User: What is the target, and what is its binding site like?

Advisor: It is a DUF3575 domain-containing protein from Spirosomataceae. The site consists of largely hydrophobic strands, bordered by loops that carry several polar and charged residues.

User: Here is the target: MIKKIVSITSFLIFLSALSSWAQLYKSALGIRIGDSQGINYKTFVASKNAIEGILTIDNGGFGITGLYEIHGAAFSSRDFNWYIGGGGHLYSYGNGYYHHNNGLVVGLDGIIGIEGKIRSIPLAIGLDWKPAFNIINASSLHTNAIGLSVRYCF

And here is the starting design, a 90-residue minibinder: DEYEELLEAFERELERLEERLEEDPDDEVFIELLIVLIASVLATNIVSKKYRNHNGDDNDHYKKLYKRYSGVTIKSFLALFAYIFRRDDN

The two are predicted to dock like this:
């Protein structure tokens, strides 16, 4: 177990070292539209590492997603990042609006995306693909999911 | 069908905006690109739901539409940042 954790961690550190630059901002609060839409918050805990939270607000339910992300420079630009990450989610679906059983759904998430920072104003815009793997109170894989985030940087 | 007609409208509008971006970009190009991007993301997710809810022969139709809508979304995002980089250079 510990050896697998060290190996995964070393691989992730190695991936981040293949790109220079990273954090486009320290923290950002914004909106995500598309899949898992709602309010999102991202903050960098190191020059290349960020934590993102998404508060999903859907008809009939809500949820919280937490993600740990590794960022790197895209297109050799200081204003444009790729990122990859993973985390988990807790969704509560009331009244069966999405043909799910009433109850708390727990699962895992991956994310891959690109994000650009606008130099003239404190905004960042990102496009991502965030697959979701429901495990508890549902067993499903959702891979056809694209989100767009507009983030206010501070 | 309606989704294909809408897709063709998105493709035409994106192509027009890319042309304006090459010639003389202004603040309206940014706003219009952003609107097209937002609309494309919403439409892509709607088509994705249609793909999930249909069985049989119609499923292949919506799968192809989903791929085309996803392409427009990616192109719109890249066009938006091409505008941003062009403004930052000027």
């Amino acid at each position: 177990m510990i050896k697998k954790i060290v190996s995964i961690t070393s691989f992730l550190i190695f991936l981040s070292a293949l790109s220079s630059w990273a954090q486009l901002y320290k923290s950002a609060l914004g909106i995500r539209i598309g899949d898992s839409q709602g309010i999102n918050y991202k903050t960098f805990v190191a020059s290349k590492n960020a934590i993102e939270g998404i508060l999903t607000i859907d008809n009939g339910g809500f949820g919280i997603t937490g993600l740990y992300e590794i960022h790197g420079a895209a297109f050799s630009s200081r204003d444009f990042n790729w990122y990859i990450g993973g985390g988990g989610h807790l969704y509560s679906y009331g009244n069966g609006y999405y043909h799910h059983n009433n109850g708390l759904v727990v699962g895992l998430d991956g994310i891959i995306g690109i994000e650009g920072k606008i130099r003239s104003i404190p905004l960042a815009i990102g496009l991502d693909w965030k697959p979701a793997f429901n495990i508890i109170n549902a067993s499903s894989l959702h891979t056809n999911a694209i989100g767009l985030s507009v983030r206010y940087c501070f | 069908d309606e989704y294909e007609e809408l897709l063709e409208a998105f493709e035409r509008e994106l192509e027009r905006l890319e042309e304006r971006l090459e010639e003389d970009p202004d603040d309206e190009v940014f706003i219009e690109l952003l609107i097209v991007l937002i609309a494309s993301v919403l439409a892509t997710n709607i088509v994705s739901k249609k793909y999930r809810n249909h069985n049989g022969d119609d499923n292949d139709h919506y799968k192809k539409l989903y791929k085309r809508y996803s392409g427009v979304t990616i192109k719109s995002f890249l066009a938006l940042f091409a505008y941003i980089f062009r403004r930052d250079d000027n």

How are replacements in the binder judged?

Advisor: Each step is compared with the baseline, the best design so far. All structures and effects on binding are computed predictions, not measurements.

User: Describe the change in predicted affinity from V41Y, Y66N and I84L.

Advisor: Binder Val41, in helix 2, rests against target Leu148, while Tyr66 and Ile84, in helix 3, meet target Asn144 and Ile118. Predicted affinity falls sharply, and no reliable binding arrangement emerges. Tyrosine may be too bulky at position 41, but any of the three could be responsible.

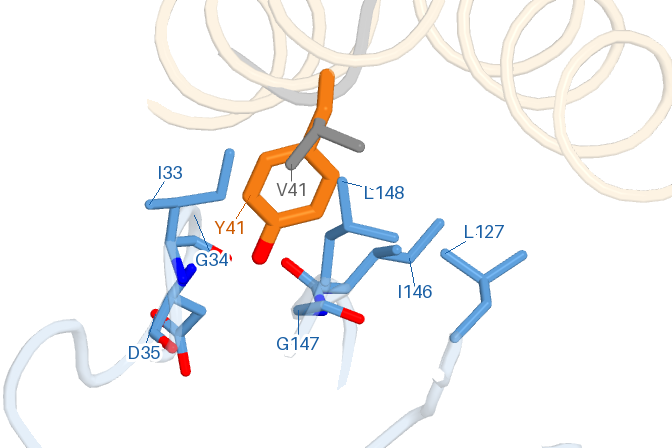
V41Y overlaid on the baseline pose near target Ile33, Ile146 and Leu148, with the old side chain gray, the new one orange and target residues blue. The close-ups each come from a single predicted structure, whose polar contacts are dashed; only those that persist from model to model count as bonds in the text.

User: Do L37F, V41L and I74M make the association less stable?

Advisor: Binder Leu37 and Val41 share target Leu148, and Ile74 in helix 3 grazes target Leu127. Yes, the modelled association becomes much less stable, with no dependable pose. All three stay hydrophobic, so the difficulty may be size or shape.

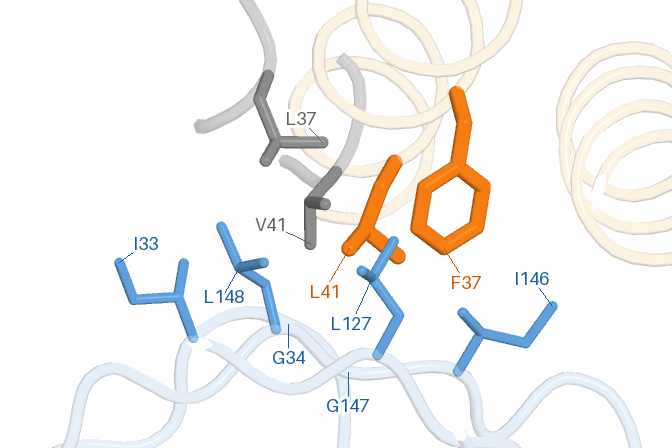
V41L and L37F near target Ile33, Leu127 and Leu148.

User: Explain whether L80Y gains or loses affinity against the baseline.

Advisor: Binder Leu80, in helix 3, just reaches target Ile125. The variant loses predicted affinity. It cannot be placed with confidence, so poor accommodation of the aromatic ring is only an inference.

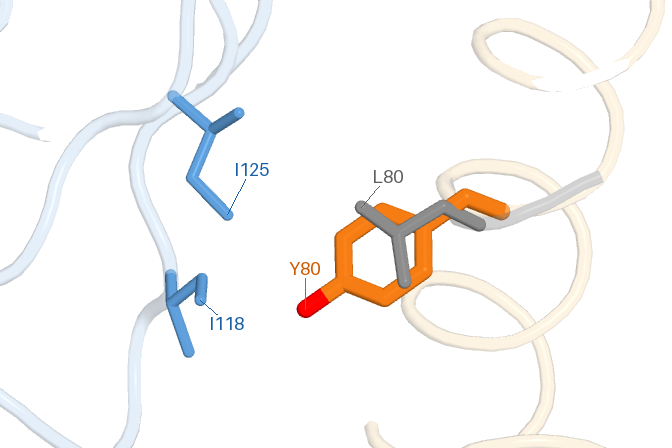
L80Y beside target Ile118 and Ile125.

User: Tell me plainly whether F30V, F77I and L80M help or harm binding.

Advisor: Binder Phe30 in helix 2 brushes target Ile118, and Leu80 brushes target Ile125. Binder Phe77, in helix 3, lies across target Ile114, Ile125, Gly126 and Leu127. The set greatly harms predicted binding and leaves the pose uncertain. Glycine leaves room on a strand's surface that a ring can cover, and isoleucine may cover it poorly, though that replacement is not isolated.

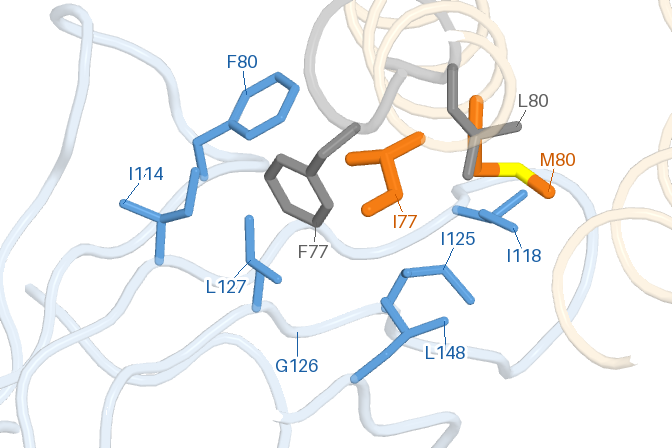
F77I and L80M near target Ile114, Ile125, Gly126 and Leu127.

User: Might F77L, F81Y and F85V make this a weaker binder?

Advisor: These are three rings along helix 3. Phe77 covers the patch around target Gly126, Phe81 meets target Phe80, Gly116 and Ile125, and Phe85 also meets target Phe80. Yes, it is predicted to be weaker. No trustworthy pose results, but shrinking two rings and adding a hydroxyl to the other plausibly disturbs hydrophobic packing.

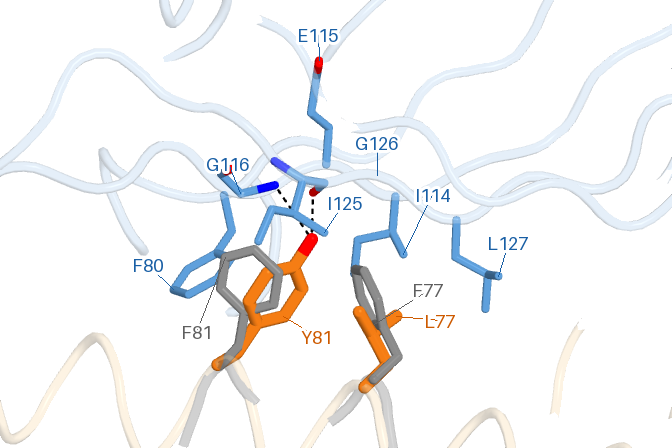
F81Y and F77L near target Phe80, Ile114, Gly116 and Ile125.

User: What happens to predicted affinity with D24S?

Advisor: Binder Asp24 sits in a loop with no consistent target contact. Predicted affinity holds steady. Serine finds no partner either, which probably explains the indifference, and the starting design remains the baseline.

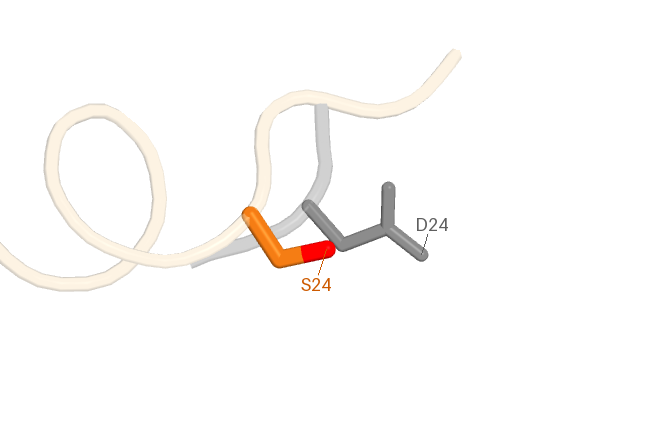
D24S, with no target residue close enough to draw.

User: Do N45H, L80K and F81H destabilize the association?

Advisor: Binder Asn45, in helix 2, lies against target Gly34 and hydrogen-bonds to the backbone of target Ile146. Binder Leu80 skims target Ile125, and Phe81 contacts target Phe80, Gly116 and Ile125. Yes, computed stability drops steeply, and the binder's placement is unresolved. Histidine may not reproduce the amide's hydrogen bond, and the other two bring polarity to a greasy surface, but their effects cannot be separated.

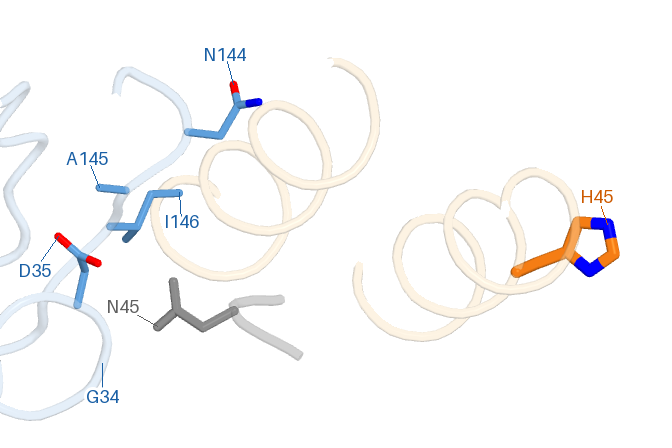
N45H overlaid on the baseline pose near target Gly34, Asn144 and Ile146.

User: Does a variant with I38V, D60E and D88N gain or lose affinity?

Advisor: Binder Ile38, in helix 2, touches target Ile33. In helix 3, Asp60 has no lasting contact, while Asp88 rests on target Arg119, close to the like charge of target Asp79. The variant gains predicted affinity and becomes the baseline.

Binder Val38 keeps target Ile33, and Glu60 remains unengaged. Binder Asn88 hydrogen-bonds to target Asp79 and the backbones of target Lys117 and Arg119, and its own backbone bonds to that arginine. Binder Phe30 also picks up target Leu123 and Ile125, and Phe81 adds target Glu115. Trading charge repulsion for hydrogen bonds is the likeliest reason, although D88N is not tested alone.

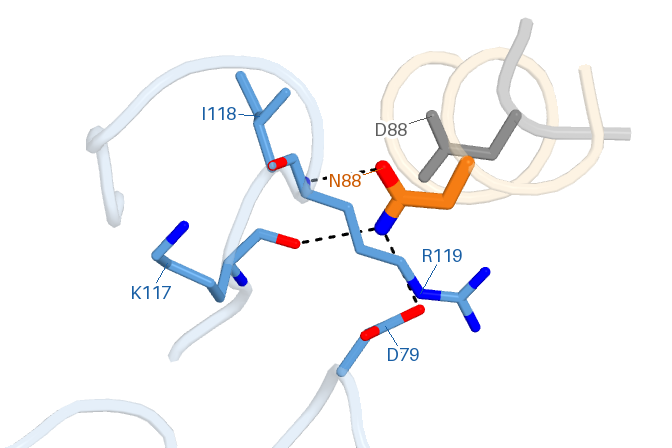
D88N among target Asp79, Lys117, Ile118 and Arg119.

User: Plainly, do L42A, R52Y and F85M help or harm?

Advisor: In helix 2, binder Leu42 presses on target Ile33 and Arg52 grazes target Asn144. Binder Phe85 meets target Phe80. The set harms predicted binding severely, giving no reliable pose. Lost packing at 42 or 85 could contribute, as could the new ring at 52.

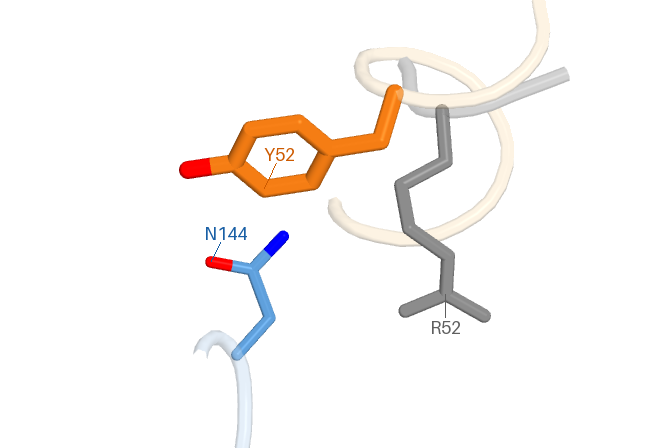
R52Y overlaid on the baseline pose beside target Asn144.

User: I wonder whether F81M weakens the binder.

Advisor: In this baseline, binder Phe81 contacts target Phe75, Phe80, Ile114, Glu115 and Gly116. The prediction is not weaker but much stronger, and F81M is carried forward. Met81 keeps only the two target phenylalanines, while binder Phe77 gains contact with target Ile125. A flexible chain may fit these rings better and let its neighbor settle, so touching more residues need not mean a better fit.

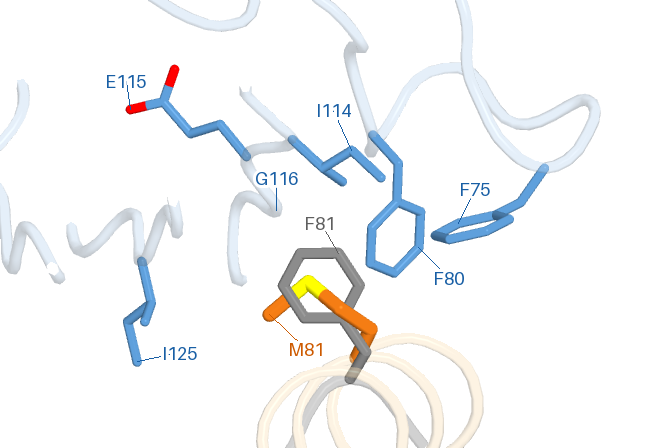
F81M near target Phe75, Phe80, Ile114 and Ile125.

User: Describe how predicted affinity responds to L78F.

Advisor: Binder Leu78, in helix 3, makes glancing contact with target Phe75. Predicted affinity falls sharply. There is no dependable pose to explain why, though the ring may crowd the interface or the binder's own helices.

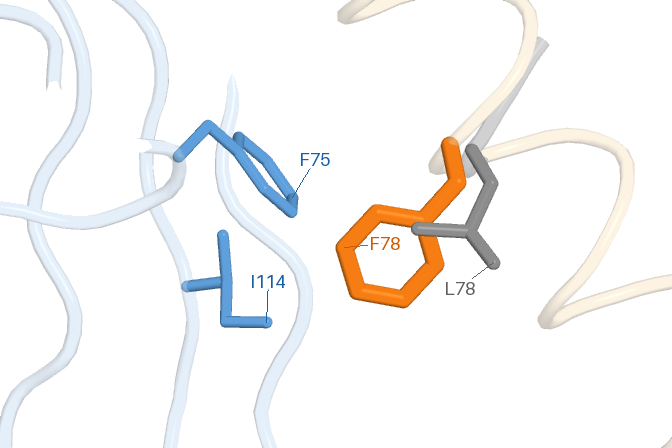
L78F overlaid on the baseline pose near target Phe75 and Ile114.

User: Does N55S make the association less stable?

Advisor: Binder Asn55 is a loop residue without a regular target partner. No, predicted stability is about the same. Serine likewise makes no steady contact, probably the reason, and the baseline keeps asparagine.

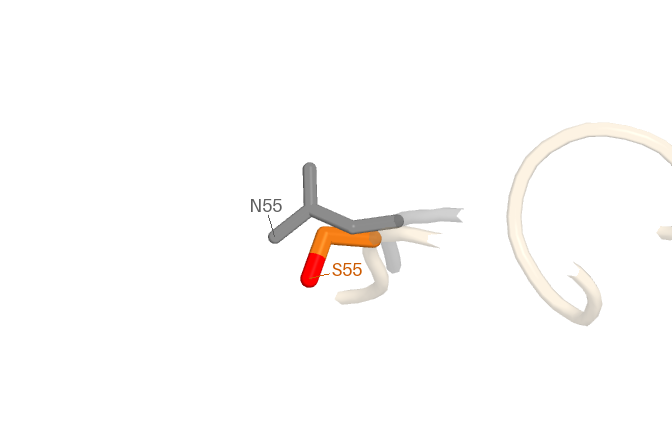
N55S, with no target residue near enough to show.

User: Explain whether H54S, Y83W and F85Y gain or lose affinity.

Advisor: Neither binder His54, in a loop, nor Tyr83, in helix 3, steadily touches the target, while Phe85 leans on target Phe80. The variant gains predicted affinity, and all three enter the baseline. Ser54 stays unengaged, Trp83 brushes target Ile118, and Tyr85 retains target Phe80. Binder Arg87 loses its contact with target Ile118 and its hydrogen bond to target Ser120. These contacts do not readily explain the gain.

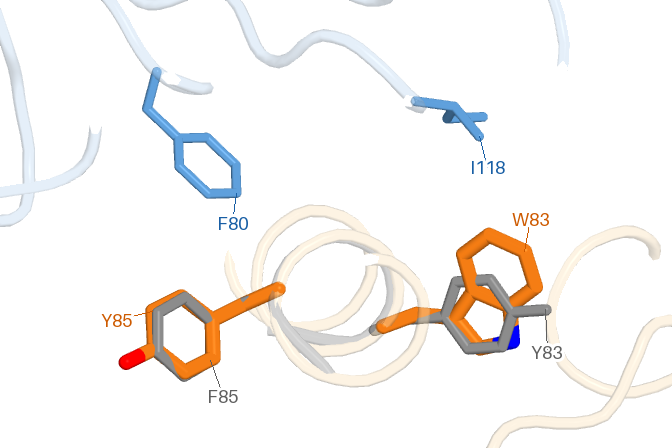
F85Y and Y83W near target Phe80 and Ile118.

User: Does reversing one of those, with W83Y, help or harm?

Advisor: Binder Trp83 has only that light touch on target Ile118. Neither, really: predicted binding is similar, and the baseline keeps tryptophan. Tyr83 has no steady contact, but binder Arg87 recovers both interactions, Val41 gains target Ile33, and Met81 loses a contact it has in the baseline with target Ile125. Tryptophan thus seems dispensable, which points to H54S, F85Y or both for the previous gain.

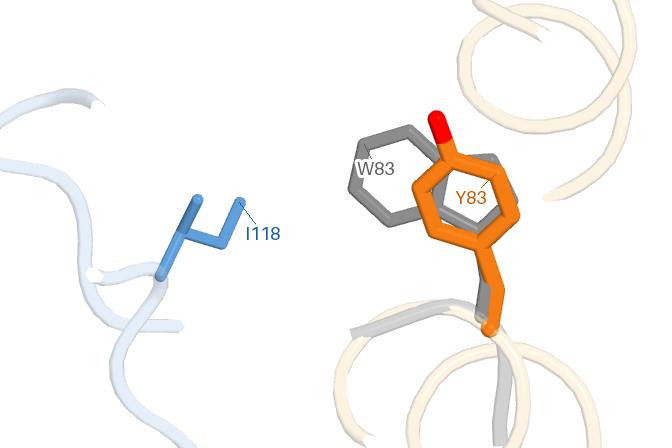
W83Y beside target Ile118.

User: Could you tell me if L80Q makes a weaker binder?

Advisor: Binder Leu80 now sits against target Ile125. The variant is not predicted to be weaker, just equivalent, so leucine stays. Glutamine keeps the same contact, perhaps through its methylene groups. Given the earlier loss with tyrosine, shape may matter more here than strict hydrophobicity, although the baselines differ.

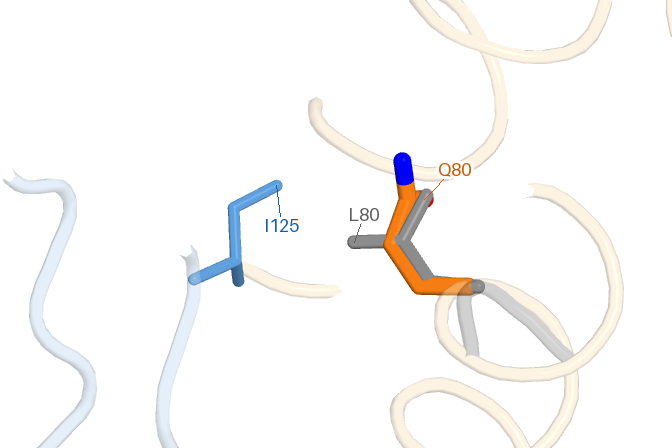
L80Q beside target Ile125.

User: How does predicted affinity change with L42R, Y66N and I84T?

Advisor: Binder Leu42 contacts target Ile33, Tyr66 contacts target Asn144, and Ile84 bridges target Phe80 and Ile118. Predicted affinity falls steeply, so the baseline stands. The binder adopts a different pose, with Arg42 on target Ile146, Thr84 on target Trp82 and Asn66 unengaged. Replacing hydrophobic surface with charged and polar groups probably undermines the original fit, though no single replacement can be blamed.

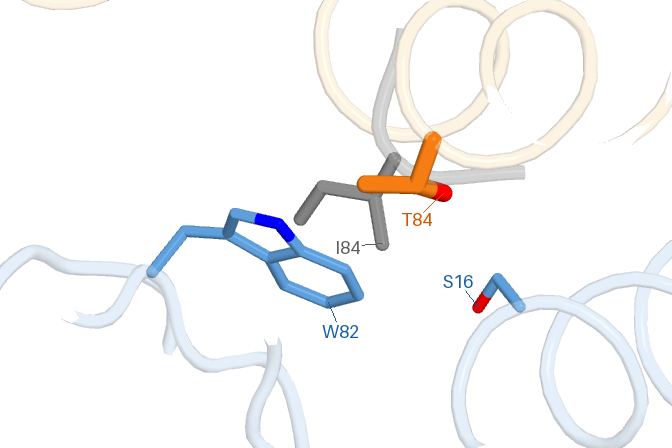
I84T near target Ser16 and Trp82, with the baseline binder overlaid on the variant's pose.

User: Which design comes out best overall?

Advisor: The one carrying I38V, H54S, D60E, F81M, Y83W, F85Y and D88N. It is predicted to bind far better than the start, with a confidently modelled interface.

Its sequence is: DEYEELLEAFERELERLEERLEEDPDDEVFIELLIVLVASVLATNIVSKKYRNSNGDDNEHYKKLYKRYSGVTIKSFLALMAWIYRRNDN

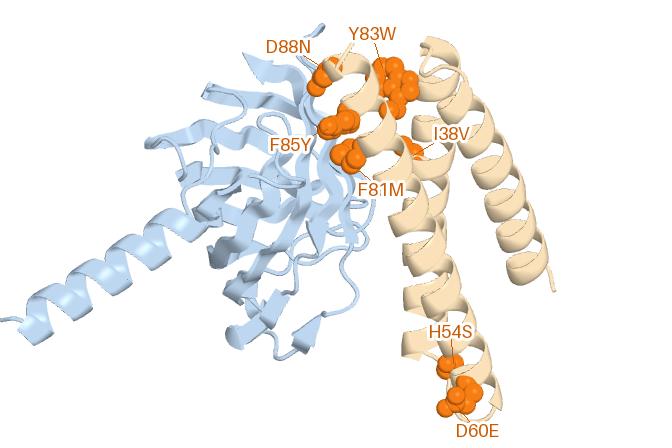
The whole final complex, with the target pale blue, the binder pale orange and side chains that differ from the start as orange spheres.

User: What does this target want from a binder?

Advisor: The predictions favor two helices presenting a closely fitted hydrophobic face, with hydrogen bonds at its edges. On helix 2, aliphatic residues at 37 and 41 cover target Leu148, those at 38 and 42 cover target Ile33, and Phe30 meets target Ile118 and Ile125. Binder Asn45 bonds to the backbone of target Ile146, while Ser48 and helix 3's Tyr66 engage target Asn144.

Further along helix 3, they favor phenylalanine at 77 over target Gly126, leucine or glutamine at 80, flexible methionine at 81 against target Phe75 and Phe80, isoleucine at 84, an aromatic ring at 85, and a neutral amide at 88 beside target Asp79. Methionine has the clearest support, since most other preferences rest on grouped replacements or modelled contacts. Binder loop positions 24 and 55 tolerate serine.

The predictions argue against phenylalanine at 78 and tyrosine at 80. More tentatively, they disfavor extra bulk at 37 and 41, smaller side chains at 77 and 85, polar groups at 42, 81 and 84, and a negative charge at 88.